Nanobody variants against a Paenibacillus receiver domain protein

The target was a cyclic-phosphate processing Receiver domain-containing protein from Paenibacillus, of which the sequence used may represent a single domain. Its binding site was a largely helical surface that mixed nonpolar side chains with polar and charged ones.

Target sequence: MINVYLDDFRPCPAGFVLAKNAEECILLLEGEQIGILSLDFDLGWGQPTGLHVVQAMVEKGLYPQEVFLHTSSPSGKMQMYQLLLRHAPEHVRLHNGPMAG

Starting binder, a nanobody of 121 residues: QVQLVETGGGLVQPGGSLRLSCTASGYTFSDYFMNWVRQAPGKGLEWLSGIDGSDGKKYYVDSVKGRFTISRDNAKNTLYLQMNSLQPDDTAVYFCAREKSEDILDVEFYWGQGTQVTVSS

A model of the two together, with the target as the first chain:
């Protein structure tokens, strides 16, 4: 079981595996059991956002045990959170904010 | 054309209650998931609650669970938000929203004009 941090810029927290883009994060969701997944929204110019990861989670039925949203984008956080709240299984722990807060 | 009109906002003291209404037109109201979203002064949009059109299942963010109740009256094409135990940080413009598409990959919304809720002593 691994913990994953999706971010194109910030340093990865200790004990986490870094995914720098949506494609890498989706591959980790497909290939690994994930404990904590912390998502950013903005992943660089021209790149799919963290919303793309959430949409893939819902579409494929692939979920970590726990989700945090560490984005500073209010609209991105809203889009990701409302989809997870509506579609994630009850056992998935959802947070509408970052791990430190 | 889809139209959403919110009413019921106002000034209320901390601990007070308000009931918001949203009258919908231009579509088959009972077919669609409906949402309440708010925007506090100088802040971004915050999704609060939603209600399914088909089975009536209700969803809430944790910060409003137990205080806010979403409901709908499909005969009146009206969505409601009962807000109890209001606090100053609930001060915001409250919007009724409908997704533009049934596709879960499309997260764009039709919006109402909003109704102001102010919680102040």
């Amino acid at each position: 079981m691994i913990n994953v941090y999706l971010d194109d810029f910030r340093p990865c927290p200790a004990g986490f595996v870094l995914a720098k883009n949506a494609e890498e994060c989706i591959l980790l969701l497909e290939g690994e059991q994930i404990g904590i997944l912390s998502l950013d929204f903005d992943l660089g110019w021209g790149q799919p956002t963290g919303l793309h990861v959430v949409q893939a989670m819902v579409e494929k039925g692939l979920y970590p045990q726990e989700v945090f949203l560490h984005t500073s984008s209010p609209s991105g956080k809203m889009q990701m959170y409302q989809l997870l709240l509506r579609h994630a299984p009850e056992h998935v722990r959802l947070h509408n904010g970052p791990m430190a807060g | 054309q889809v139209q959403l009109v919110e009413t019921g906002g106002g000034l209320v003291q901390p601990g007070g209650s308000l009931r918001l209404s949203c009258t919908a037109s231009g579509y088959t109201f009972s077919d669609y998931f409906m949402n309440w979203v708010r925007q506090a002064p100088g802040k971004g949009l915050e999704w609060l609650s939603g209600i399914d059109g088909s089975d009536g299942k209700k969803y809430y963010v944790d910060s409003v669970k137990g205080r806010f109740t979403i409901s709908r009256d499909n005969a009146k094409n009206t969505l409601y938000l009962q807000m109890n135990s209001l606090q100053p940080d609930d001060t915001a413009v409250y919007f009724c929203a409908r997704e533009k598409s049934e596709d879960i990959l499309d997260v764009e919304f039709y919006w109402g004009q909003g109704t102001q809720v102010t919680v102040s002593s």

Residues are numbered sequentially along each chain, without an antibody numbering scheme. Every structure and every verdict on binding here came from computation, and none from experiment.

In the starting model, the binder's framework lay against target Met78, Tyr81, Gln82 and Leu85. All three complementarity-determining loops reached target Arg86, through Phe33 in CDR1, Tyr59 in CDR2 and Glu99 in CDR3. Further along, CDR3 met target Leu51, Gln55 and Val58. Each design was made from, and compared with, the current lead, meaning the best design up to that point.

1. Once leucine 105 to histidine, valine 107 to glutamine and phenylalanine 109 to threonine were introduced, the predicted interaction weakened greatly. In the starting binder, Leu105 had rested on target Gln55, Val107 on target Leu51, Gln79 and Leu83, and Phe109 on target Met78. The variant could not be placed reliably. Loss of nonpolar surface from CDR3 was a plausible cause, though no single mutation could be blamed.

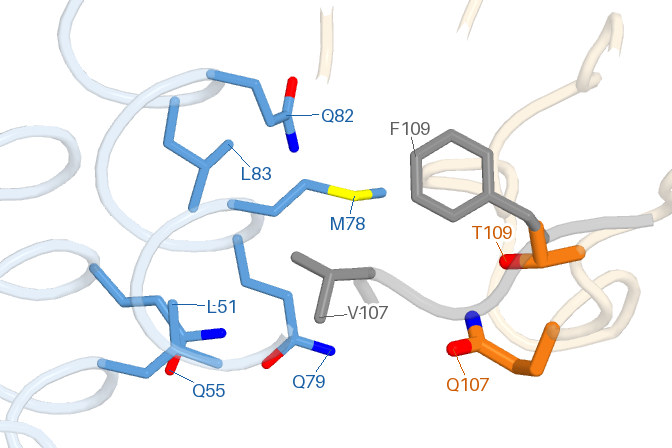
Valine 107 to glutamine and phenylalanine 109 to threonine are overlaid on the earlier pose, with old side chains gray, new ones orange, and target residues, including Leu51, Met78 and Leu83, blue. Dashes in these pictures mark polar contacts in a single prediction; the text follows the consensus of the predictions, so the two can differ.

2. By the model's reckoning, the design combining phenylalanine 33 to lysine, isoleucine 104 to asparagine and valine 107 to glutamine was a far weaker binder than the current lead. Binder Phe33 had lain against target Arg86, and Ile104 against target Val58. No dependable complex emerged, so repulsion between the new lysine and that arginine remained a conjecture.

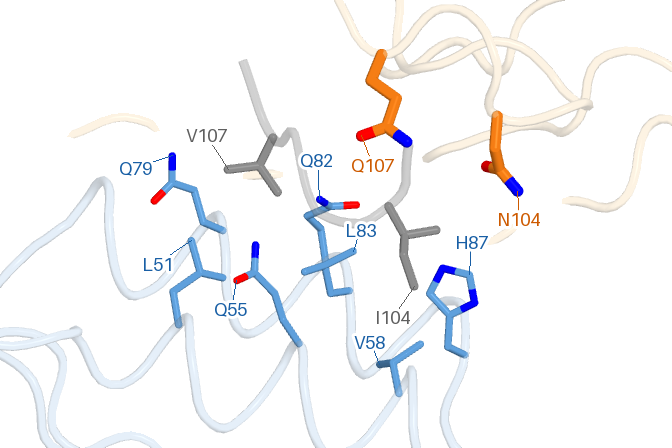
Valine 107 to glutamine and isoleucine 104 to asparagine are overlaid on the earlier pose near target Leu51, Val58 and His87.

3. Predicted affinity following phenylalanine 33 to methionine, leucine 105 to aspartate and valine 107 to serine turned out much lower. The mutations removed an aromatic ring beside target Arg86 and branched hydrocarbon beside target Gln55 and Leu51. The resulting arrangement was too uncertain for new contacts to be read.

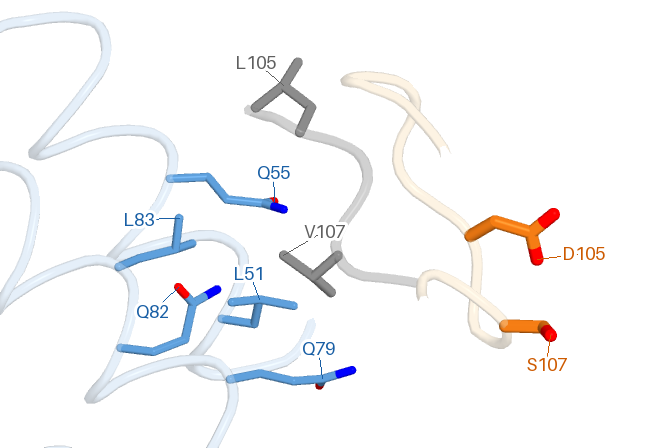
Valine 107 to serine and leucine 105 to aspartate are overlaid on the earlier pose near target Leu51, Gln55 and Gln79.

4. With leucine 105 to tyrosine, valine 107 to glutamine and phenylalanine 109 to valine, the modelled interaction lost much of its strength against the current lead. The original residues had covered a stretch that included target Leu51, Gln55 and Met78, but the variant found no convincing position. The starting binder remained the current lead.

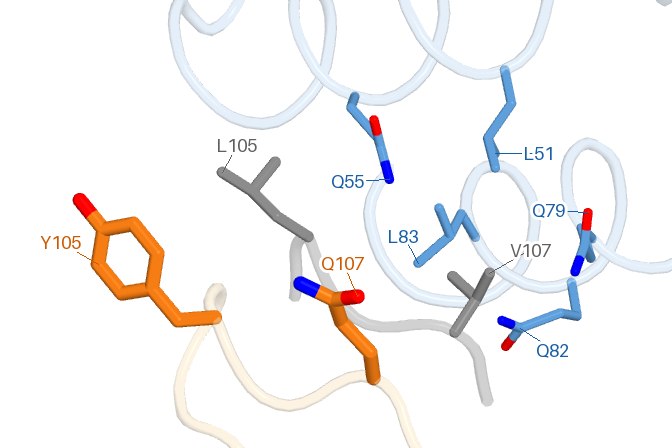
Valine 107 to glutamine and leucine 105 to tyrosine are overlaid on the earlier pose near target Leu51, Gln55 and Leu83.

5. Leucine 105 to tryptophan was evaluated, and the result was predicted to bind more tightly than the current lead. The leucine had touched target Gln55 and formed a backbone hydrogen bond with it. Tryptophan spread across target His52, Gln55, Ala56 and Glu59 and hydrogen-bonded to Glu59. Its broad indole ring, which carries an NH donor, probably suited this partly polar helix face. Although binder Val107 lost contact with target Gln79, and binder Trp111 with target Met78, this design became the current lead.

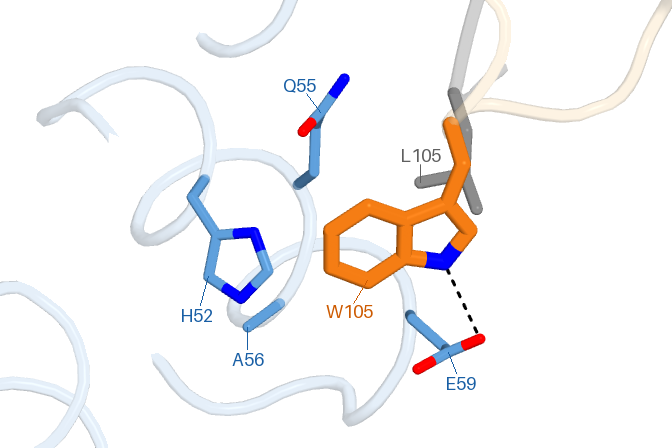
Leucine 105 to tryptophan is shown with target His52, Gln55, Ala56 and Glu59.

6. Once valine 107 to aspartate was introduced, the computed interaction persisted essentially unaltered. Aspartate leaned on target Leu51 as valine had, suggesting that this CDR3 position did not require a nonpolar side chain. The current lead was retained.

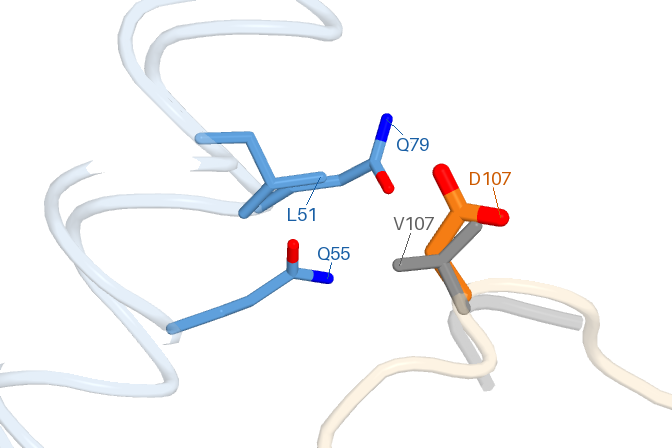
Valine 107 to aspartate is shown with target Leu51, Gln55 and Gln79.

7. By the model's reckoning, the glutamate 99 to proline variant was about as good a binder as the current lead. The glutamate had formed a salt bridge with target Arg86, which proline only grazed. Binder Glu102 took up a salt bridge with the same arginine, perhaps offsetting the loss. The current lead did not change.

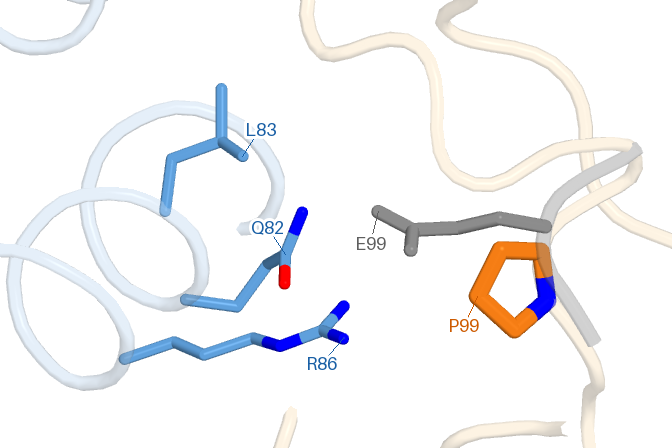
Glutamate 99 to proline is shown with target Gln82, Leu83 and Arg86.

8. Predicted affinity following tyrosine 59 to phenylalanine, glutamate 99 to proline and valine 107 to aspartate turned out higher. Binder Phe59 kept the tyrosine's contacts with target Leu85 and Arg86, and Asp107 stayed against target Leu51. Binder Glu102 again took over the salt bridge, while Trp111 returned to target Met78. The proline and aspartate had each been neutral alone, but phenylalanine was never tried alone, so the gain could have come from removing the hydroxyl or from the combination. All three mutations passed into the current lead.

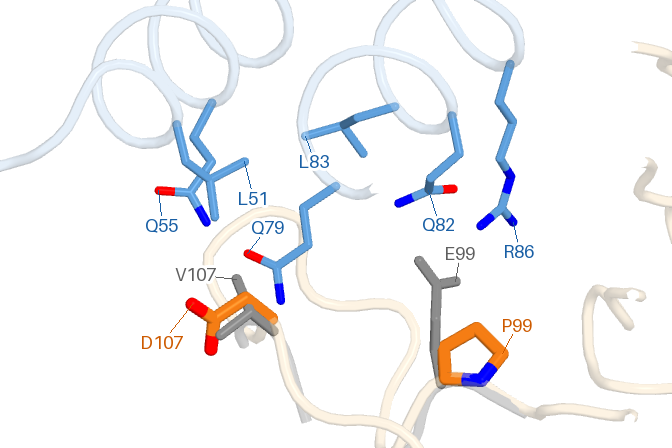
Valine 107 to aspartate and glutamate 99 to proline are shown with target Leu51, Gln79 and Arg86.

9. The modelled interaction of the aspartate 52 to glutamate variant gained strength over the current lead. The aspartate, in CDR2, had made no lasting contact with the target, whereas glutamate formed a salt bridge with target Arg86. An extra methylene group apparently brought the same negative charge within reach. This design became the current lead.

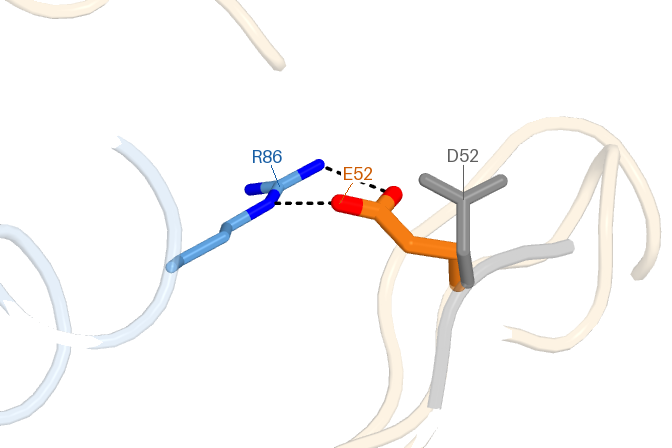
Aspartate 52 to glutamate is shown with target Arg86.

10. Glutamate 52 to proline was evaluated, and the result was predicted to bind far more loosely than the current lead. The salt bridge from this position to target Arg86 vanished, and proline made no stable contact in its place. The lost charge was the simplest explanation, although proline may also have constrained CDR2 unfavorably.

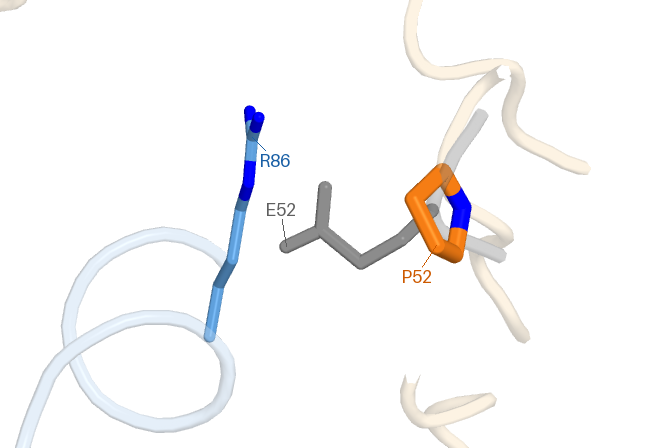
Glutamate 52 to proline is shown with target Arg86.

11. Once phenylalanine 59 to tryptophan, tryptophan 105 to threonine and aspartate 107 to glutamine were introduced, the predicted interaction weakened sharply. Binder Trp59 kept target Leu85 but lost Arg86, and the small Thr105 merely brushed target Gln55 and Glu59. Framework contacts from Leu45 to target Met78 and from Val61 to target Tyr81 also disappeared. New contacts, including those of Gln107 with target Gln79 and Leu83, apparently failed to compensate.

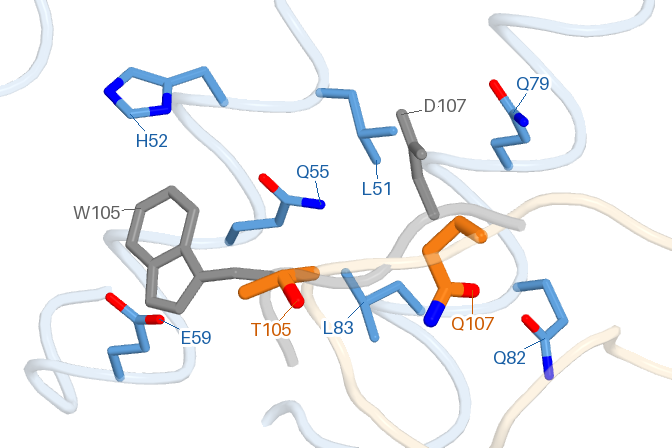
Aspartate 107 to glutamine and tryptophan 105 to threonine are shown with target Leu51, Gln55, Glu59 and Gln79.

12. By the model's reckoning, the design carrying phenylalanine 33 to tryptophan, glutamate 52 to phenylalanine and glutamate 102 to aspartate was a much weaker binder than the current lead. All three original residues had engaged target Arg86. Adding bulk while removing one acid and shortening another may have disrupted that arrangement, but there was no trustworthy pose to confirm it.

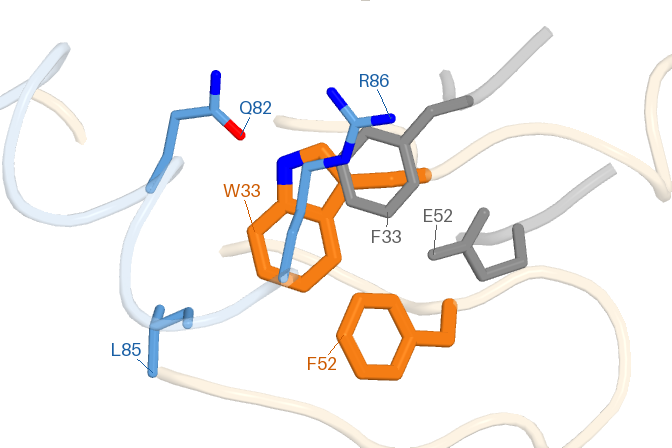
Phenylalanine 33 to tryptophan and glutamate 52 to phenylalanine are shown with target Gln82, Leu85 and Arg86.

13. Computed affinity following aspartate 107 to glutamine turned out lower. The residue gave up target Leu51 for a backbone hydrogen bond to target Gln79, a hydrogen bond to Gln82 and packing against Leu83. These contacts did not explain the decline, and they showed that added hydrogen bonds need not improve a design.

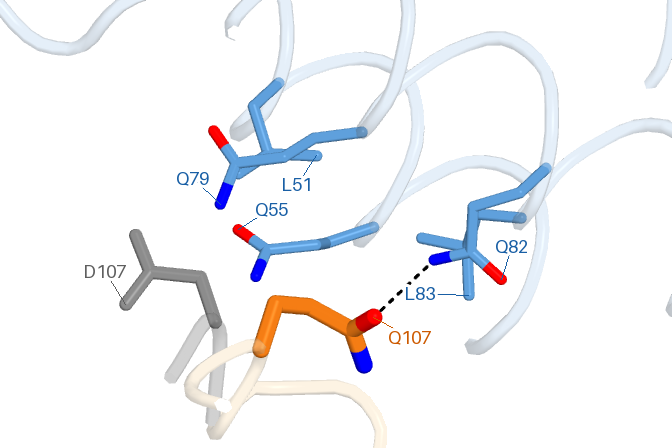
Aspartate 107 to glutamine is shown with target Leu51, Gln79, Gln82 and Leu83.

14. With phenylalanine 33 to tyrosine, glutamate 52 to tyrosine and phenylalanine 59 to aspartate, the modelled interaction lost a great deal of strength against the current lead. The mutations altered the surroundings of target Arg86, removing a salt-bridging glutamate and a ring that also covered target Leu85. The variant's placement was uncertain, and the individual effects could not be separated.

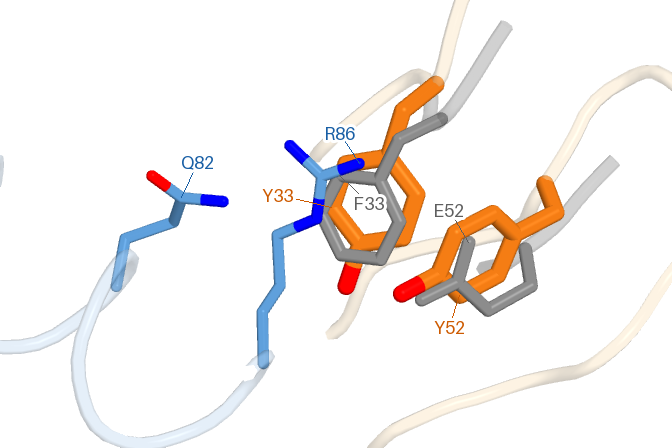
Phenylalanine 33 to tyrosine and glutamate 52 to tyrosine are shown with target Gln82 and Arg86.

15. Phenylalanine 59 to aspartate was evaluated alone, and the result was predicted to be a far looser binder than the current lead. Aspartate still touched target Leu85 and gained a hydrogen bond to target Tyr81, but left Arg86. Despite some new CDR3 contacts, binder Glu52 lost its salt bridge, Leu45 lost target Met78 and Trp47 lost target Gln82. The ring therefore seemed to help seat its neighbors, as well as providing its own packing.

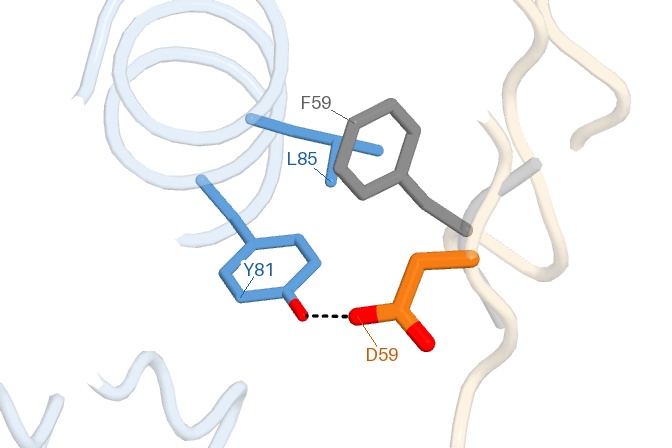
Phenylalanine 59 to aspartate is shown with target Tyr81 and Leu85, the old binder overlaid on the new pose.

16. Once phenylalanine 33 to leucine was introduced, the predicted interaction weakened greatly. Leucine still touched target Arg86, but binder Glu102 lost its salt bridge and Leu45 parted from target Met78. A flat aromatic face can stack against arginine's guanidinium group in a way that leucine cannot, which may explain why hydrophobicity alone was insufficient.

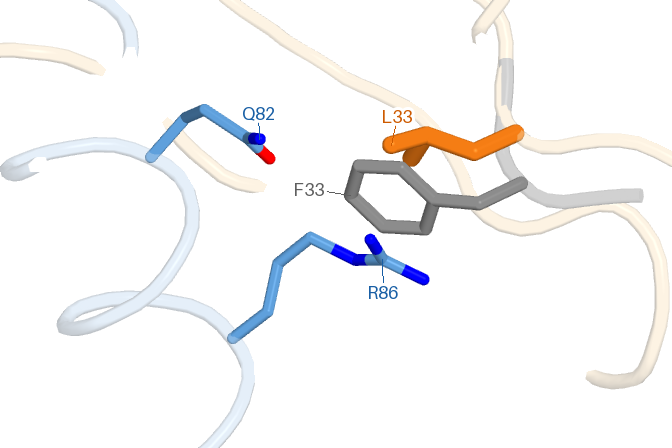
Phenylalanine 33 to leucine is shown with target Gln82 and Arg86.

17. By the model's reckoning, the design with phenylalanine 33 to tyrosine, glutamate 102 to aspartate and phenylalanine 109 to serine was a weaker binder than the current lead. Binder Tyr33 stayed against target Arg86, but Asp102 made no salt bridge, plausibly because it was too short. Ser109 lost the phenylalanine's glancing contact with target Gln82. Binder Asn35 gained a hydrogen bond to that glutamine, while framework packing on target Met78 and Tyr81 thinned. Any of the mutations could have contributed.

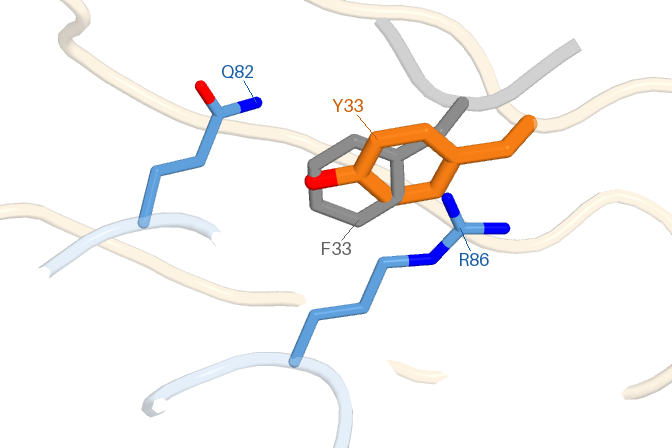
Phenylalanine 33 to tyrosine is shown with target Gln82 and Arg86.

18. Predicted affinity following glutamate 52 to arginine, phenylalanine 59 to tyrosine and aspartate 107 to glutamate turned out much lower. Binder Glu52 had paired with target Arg86, so reversing its charge could have caused repulsion. With accompanying mutations and no reliable model of the complex, that explanation remained tentative.

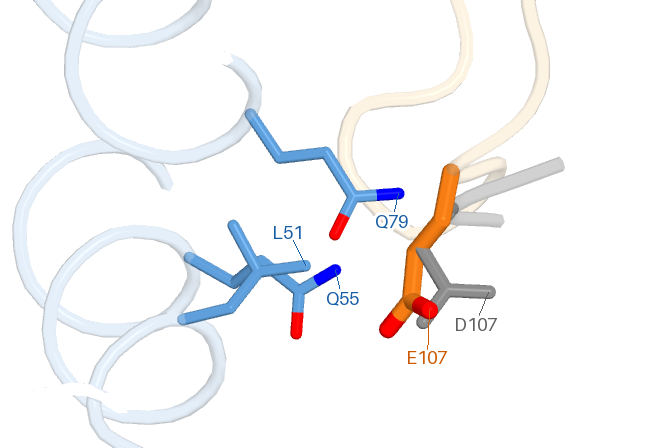
Aspartate 107 to glutamate is shown with target Leu51, Gln55 and Gln79.

19. The modelled interaction of the tryptophan 105 to leucine variant lost much of its strength against the current lead. Leucine reached target Gln55 and Glu59, but not His52 or Ala56, and its side chain could not supply the hydrogen bond to Glu59. This reversal of design 5 supported the value of the indole in a second sequence background.

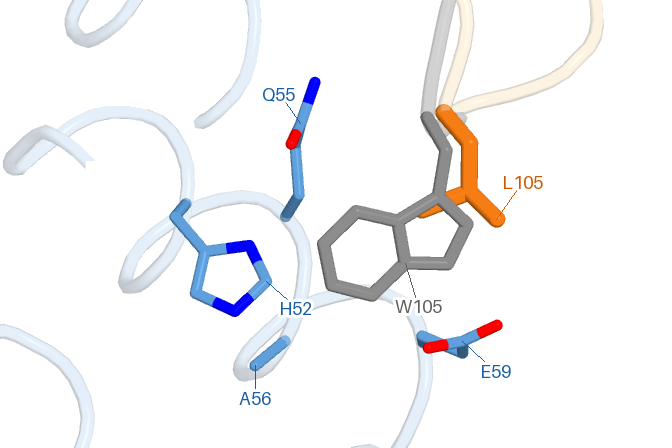
Tryptophan 105 to leucine is shown with target His52, Gln55, Ala56 and Glu59.

Design 9 ranked best overall. It was predicted to bind far better than the starting nanobody, and its interface was modelled with confidence. It carried aspartate 52 to glutamate, tyrosine 59 to phenylalanine, glutamate 99 to proline, leucine 105 to tryptophan and valine 107 to aspartate.

Final sequence: QVQLVETGGGLVQPGGSLRLSCTASGYTFSDYFMNWVRQAPGKGLEWLSGIEGSDGKKFYVDSVKGRFTISRDNAKNTLYLQMNSLQPDDTAVYFCARPKSEDIWDDEFYWGQGTQVTVSS

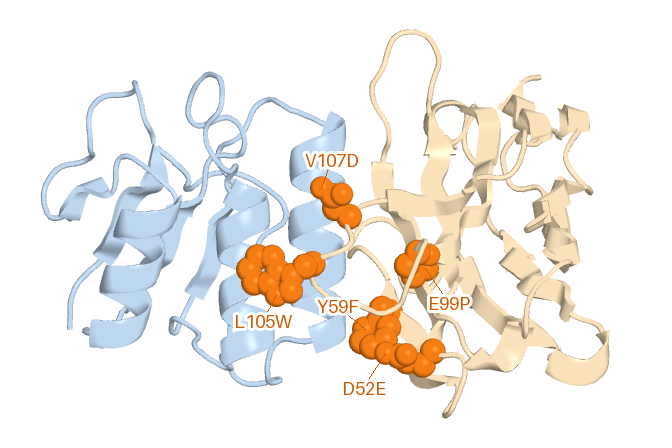
The whole final complex is shown with the target pale blue, the binder pale orange and the side chains that differ from the start as orange spheres.

The predictions favored a binder that surrounded target Arg86 with aromatic rings and long acidic side chains: phenylalanines at positions 33 and 59, and glutamates at 52 and 102. They also favored tryptophan at binder position 105, lying across the target helix from His52 to Glu59 and donating a hydrogen bond. In the best design, binder Val37, Leu45, Trp47, Val61 and Trp111 covered the patch around target Met78, Tyr81 and Leu85, while Ile104 met target Val58, Leu83 and His87, although none of these positions was varied alone.

Binder position 99 tolerated proline, with Glu102 taking over the salt bridge, and position 107 accepted valine or aspartate but fared worse with glutamine. The predictions argued against leucine at 33 or 105, aspartate at 59, and shortening or removing the acid at 52. They also disfavored replacing several nonpolar contact residues with polar ones at once.